Mutating a nanobody against EutQ

Target, ethanolamine utilization protein EutQ from Alphaproteobacteria: MTSTEKTPPRVARFADLSFAPRFAYPEMCEVTEVAGLADRSELAGGFARFRAAEIPWQVRYDELILVLEGQFSVETPEGVLSAGPRDTIWLPAGTPVTYRAEDALVFYSLQPASWASAEGEA

Starting nanobody, numbered sequentially rather than by an antibody scheme: QVQLVESGGGLVQAGGTLKLSCAASGSSFTIINMAWYRQAPGKQRELVASIFELGYTKYADSVKGRFTISKDNAENTLYLRMNSLKPEDTAVYYCKANVLRGEDMYDYWGQGTQVTVSS

All structures and binding outcomes here are computed predictions, not laboratory measurements.

1. The binder's Tyr56 rests on target Pro77 and Pro96, while its Met105 lies against target Phe23, Tyr25 and Trp57 and shares a backbone hydrogen bond with Ala24. Could Y56L with M105F cost the binder some of its predicted grip? Result: Yes, the modelled grip loosens greatly. No reliable pose emerges, and this trial cannot separate the two mutations.

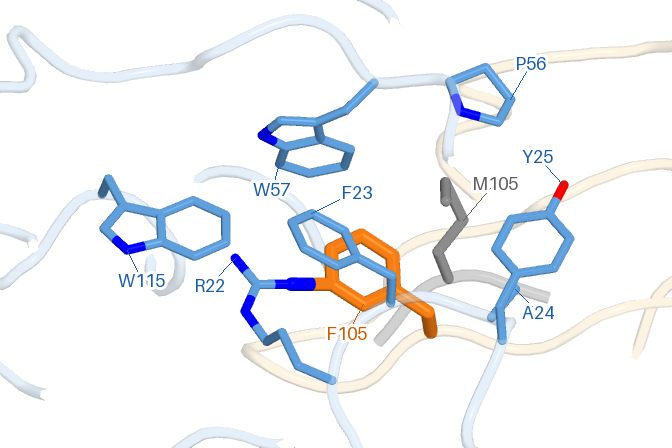
M105F beside target Phe23, Tyr25 and Trp57, with the old side chain gray, the new one orange and target residues blue. Only one of the repeated predictions is pictured each time, with dashes for its possible hydrogen bonds; the description keeps to bonds found in a majority of the models.

2. The binder's Leu100 contacts target Trp57 and Arg60. Does L100P, paired with Y56L beside the target's prolines, improve predicted binding? Result: No, a large regression is predicted, with no dependable pose. Proline may distort CDR3, or the loss of the tyrosine ring may be responsible.

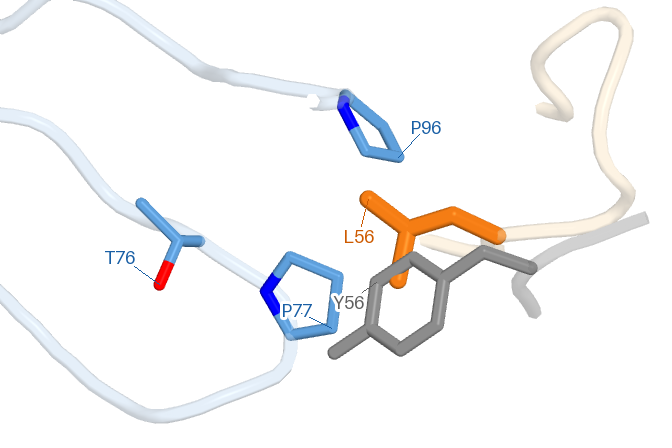
Y56L near target Thr76, Pro77 and Pro96.

3. Ile32 in CDR1 leans on target Trp57 and Gln58, whereas Arg101 in CDR3 has no lasting contact. Is I32L with R101A expected to bind at least as well as the incumbent, the best design so far? Result: No, it falls far short in the prediction. The binder cannot be placed with confidence, so contacts offer no explanation.

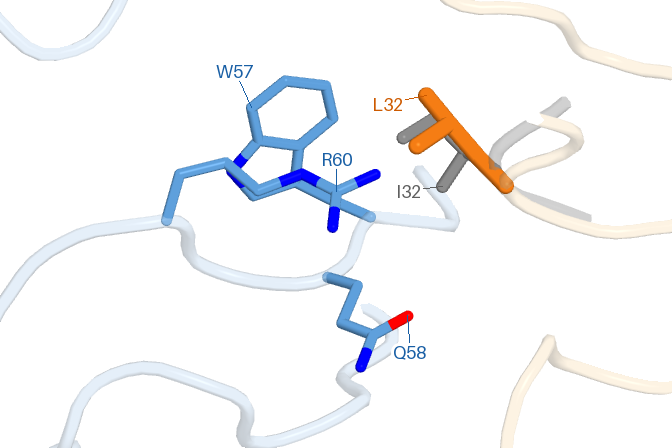
I32L near target Trp57, Gln58 and Arg60.

4. The binder's Met105 sits among the rings of target Phe23, Tyr25 and Trp57. Could M105F alone weaken the modelled grip? Result: Yes, the predicted grip loosens sharply, leaving no trustworthy pose. Flexible methionine probably fits where a rigid ring cannot, which could also account for trial 1.

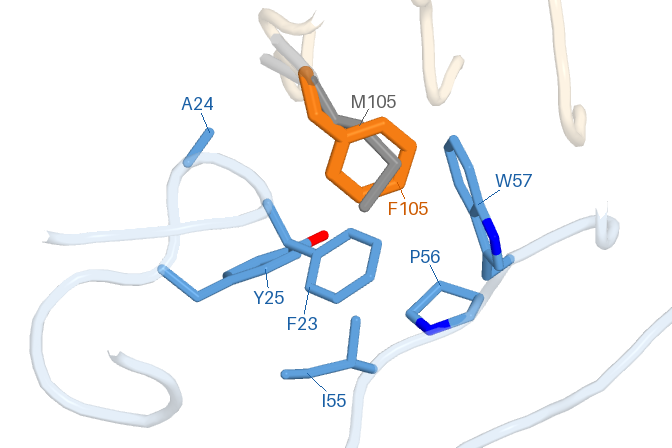
M105F among target Phe23, Ala24, Tyr25 and Trp57.

5. The binder's Thr30 grazes target Arg60, and its Phe52 covers target Pro56, Trp57, Pro96 and Val97. Does T30S with F52L represent a predicted improvement? Result: No, computed binding regresses severely and the pose is uncertain. Removing a ring from this hydrophobic patch is the likelier cause, though the trial does not isolate it.

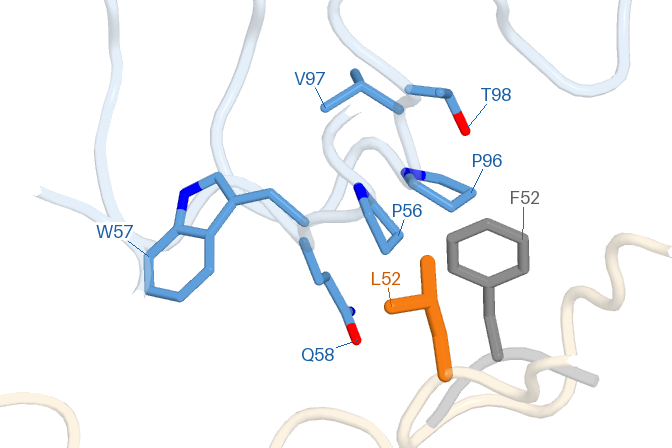
F52L beside target Pro56, Trp57, Pro96 and Val97.

6. F52W enlarges the binder's ring on that same patch, and D104Y replaces an aspartate that skims target Arg22. Does the pair at least match the incumbent's predicted binding? Result: No, it is predicted to fall short. Binder Trp52 contacts target Gln58 and Pro96 and hydrogen-bonds to the Trp57 backbone, but gives up packing against Pro56, Trp57 and Val97. Binder Glu53 gains a backbone hydrogen bond with target Gln58, while binder Tyr104 finds no steady partner. Lost packing may outweigh the new bonds, although either mutation could be at fault.

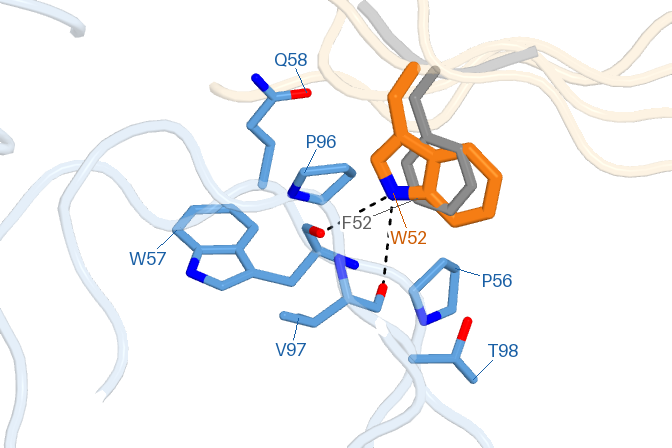
F52W beside target Trp57, Gln58 and Pro96.

7. In CDR3, Val99 has no stable target contact, while Glu103 lies against target Trp115 and Ala116 and makes a backbone hydrogen bond to Arg22. Could V99T with E103P cost some predicted grip? Result: No, the modelled grip tightens, and both mutations enter the incumbent. Binder Pro103 keeps the glutamate's contacts, and Thr99 remains unengaged. Elsewhere, binder Thr30 hydrogen-bonds to the target's Gly120 backbone, binder Gly102 pairs backbones with target Glu119, and binder Met105 settles against target Ala24. Proline may steady the loop in a useful shape, but neither mutation is tested alone.

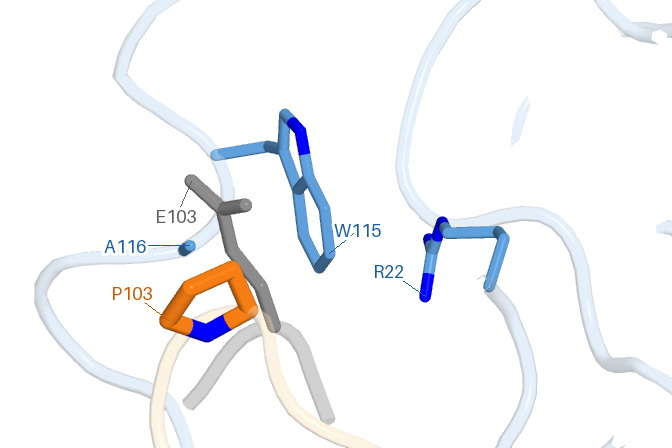
E103P near target Arg22, Trp115 and Ala116.

8. Asn33 in CDR1 only brushes target Pro56. Does N33Y improve computed binding? Result: Yes, a large improvement is predicted, and N33Y is carried forward. The tyrosine now rests against target Pro56, probably because an aromatic face suits a proline ring better than a short amide does. Binder Glu53 also gains packing and a backbone hydrogen bond with target Gln58, while binder Lys58 loses a hydrogen bond to target Thr98.

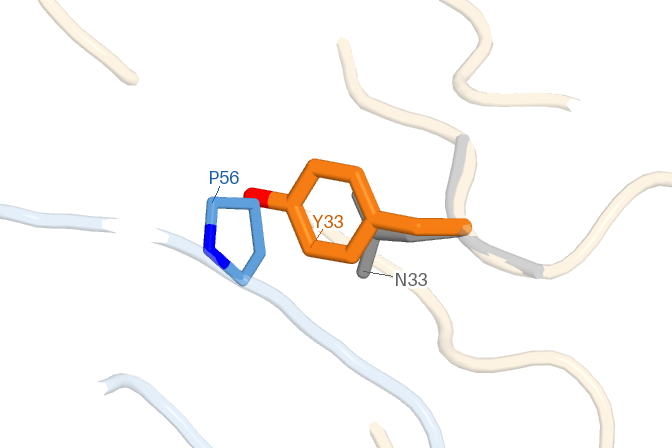
N33Y beside target Pro56.

9. The incumbent's Ile32 contacts target Trp57, and its Gly102 shares a backbone hydrogen bond with target Glu119. Does I32L with G102T clear the incumbent's bar for predicted binding? Result: No, it is modelled to fall far below, without a reliable pose. The loop may need glycine's backbone freedom, but I32L also features in trial 3, so the cause remains open.

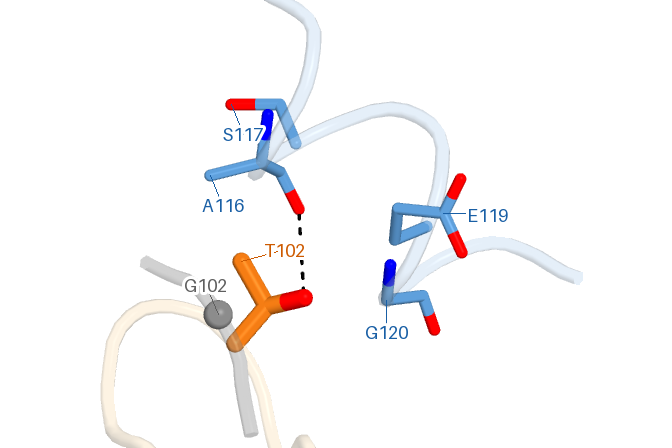
G102T near target Ala116, Glu119 and Gly120.

10. The incumbent's Arg101 scarcely reaches target Glu119 and Gly120, and its Asp107 only grazes target Ala24 and Tyr25. Could R101Y with D107E loosen the predicted grip? Result: No, the computed grip tightens, and this variant becomes the incumbent. Binder Tyr101 lies against target Gly120, and binder Glu107 both presses on and hydrogen-bonds to target Tyr25. A flat ring may suit the exposed backbone at glycine, and glutamate's extra carbon may supply reach; their separate contributions are unknown.

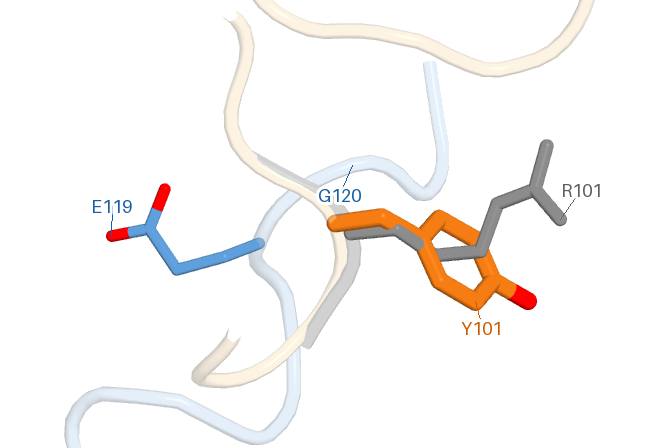
R101Y beside target Glu119 and Gly120.

11. Tyr106 in CDR3 makes glancing contact with target Ala24. Does Y106M represent a predicted improvement? Result: No, modelled binding is about the same, and the incumbent stays. Methionine touches that alanine just as lightly, suggesting that this side chain contributes little.

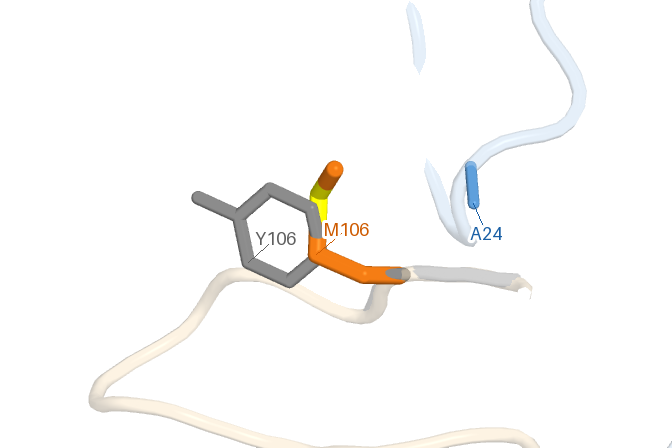
Y106M near target Ala24.

12. The binder's Tyr33 sits on target Pro56, and its Phe52 on target Trp57, Pro96 and Val97. Is Y33F with F52W expected to bind at least as well as the incumbent? Result: Yes, it roughly matches the incumbent in the prediction, without replacing it. Binder Phe33 keeps the proline contact, hinting that the hydroxyl is dispensable. Binder Trp52 rests on target Pro96 and Val97 and hydrogen-bonds to the Trp57 and Val97 backbones, while binder Phe29 gains a backbone bond with target Gly120. The two mutations could also be offsetting each other.

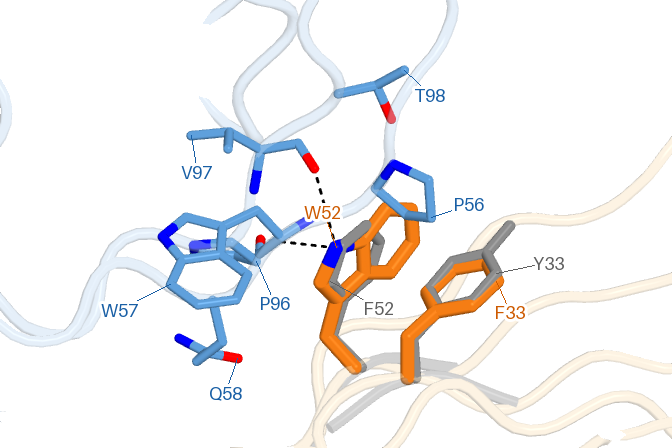
F52W and Y33F near target Pro56, Trp57, Pro96 and Val97.

13. The binder's Leu100 meets target Trp57, Arg60 and Glu119, and its Met105 meets target Phe23, Ala24, Tyr25 and Trp57. Could L100I with M105L cost some modelled grip? Result: Yes, the predicted grip loosens greatly. Binder Ile100 loses target Arg60, while binder Leu105 keeps the aromatic neighbours and meets target Ala24 through a backbone hydrogen bond. Binder Phe52 loses its packing against target Trp57, and binder Lys96 its hydrogen bond to target Tyr25. Altered branching at either position may unsettle the surrounding fit.

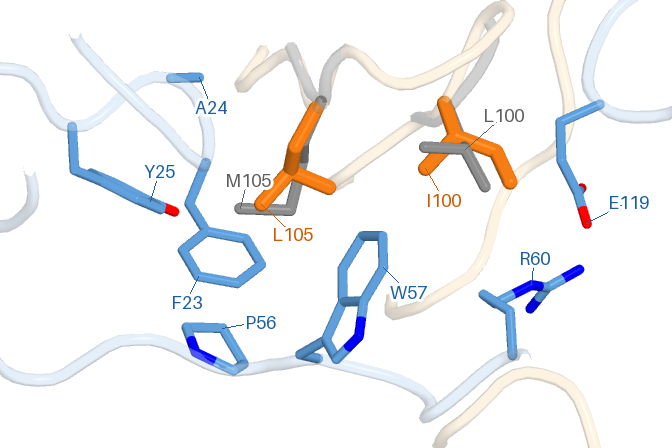
M105L and L100I among target Phe23, Tyr25, Trp57, Arg60 and Glu119.

14. The binder's Phe52 spans target Trp57, Pro96 and Val97. Does F52L alone improve predicted binding? Result: No, a large regression is computed. Leucine retains target Trp57 and Pro96 but misses Val97. Binder Glu53 stops packing against target Gln58, and target Tyr25 loses its packing with binder Met105 and its hydrogen bond with binder Glu107. A broad ring here probably helps seat the whole interface.

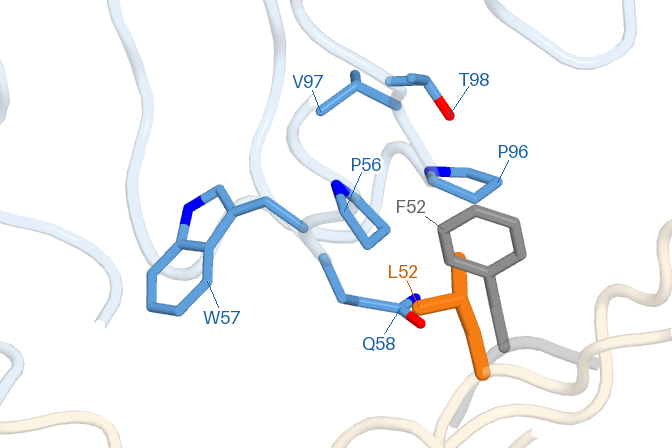
F52L near target Trp57, Pro96 and Val97.

15. Y101P replaces the binder ring lying on target Gly120, and M105F changes the residue nestled against target Phe23, Ala24, Tyr25 and Trp57. Does this variant reach the incumbent's predicted standard? Result: No, modelled binding falls far short, and no convincing pose appears. Given trial 4, M105F could suffice, leaving the proline's effect unknown.

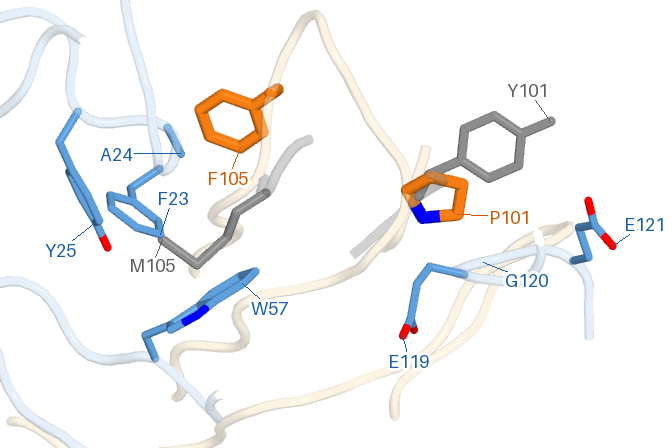
M105F and Y101P laid onto the earlier design's pose, near target Phe23, Tyr25, Trp57 and Gly120.

16. The binder's Tyr56 covers target Pro77 and Pro96, and its Leu100 adjoins target Trp57, Arg60 and Glu119. Could Y56W with L100P weaken the computed grip? Result: Yes, the predicted grip loosens sharply. Binder Trp56 keeps the prolines and adds target Glu75, Thr76 and Val97, but binder Pro100 only skims the leucine's former partners. Binder Phe52, Glu53 and Met105 lose packing against target Trp57, Gln58 and Ala24, respectively. L100P is the likelier culprit, though it is never isolated.

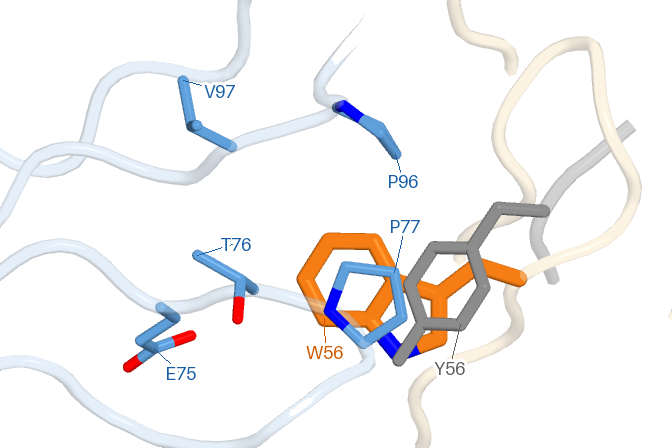
Y56W beside target Glu75, Thr76, Pro77, Pro96 and Val97.

The best predicted design comes from trial 10, carries N33Y, V99T, R101Y, E103P and D107E, and ranks far above the start: QVQLVESGGGLVQAGGTLKLSCAASGSSFTIIYMAWYRQAPGKQRELVASIFELGYTKYADSVKGRFTISKDNAENTLYLRMNSLKPEDTAVYYCKANTLYGPDMYEYWGQGTQVTVSS

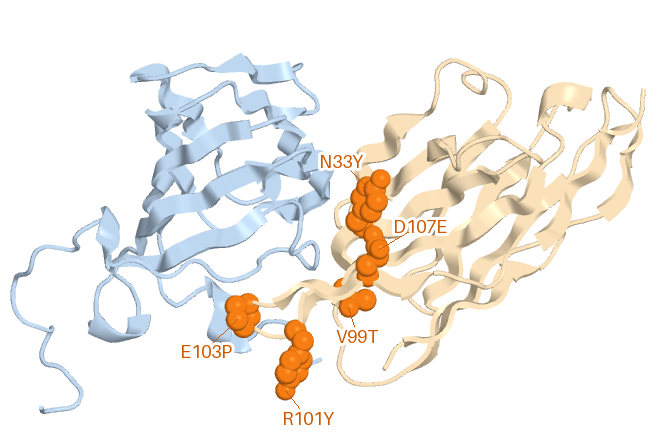
The final complex, with the target pale blue, the binder pale orange and side chains that differ from the start as orange spheres.

Against EutQ, the predictions favor aromatic binder residues facing the target's prolines: Tyr33 on Pro56, Phe52 across Trp57, Pro96 and Val97, and, less certainly, Tyr56 on Pro77 and Pro96. They favor keeping the binder's aliphatic Ile32 and Leu100 and its flexible Met105 around target Trp57. The best model also retains salt bridges from binder Glu53 and Lys58 to target Arg60 and Glu75, though neither is tested by mutation.

In CDR3, the predictions favor Tyr101, Gly102 and Pro103 along the target's C-terminal stretch, and Glu107 joining binder Lys96 and Asn98 in hydrogen bonds to target Tyr25, with the caveat that these gains come from paired mutations. They argue most clearly against leucine at binder position 52 and phenylalanine at 105, and more tentatively against leucine at 32 and proline or isoleucine at 100.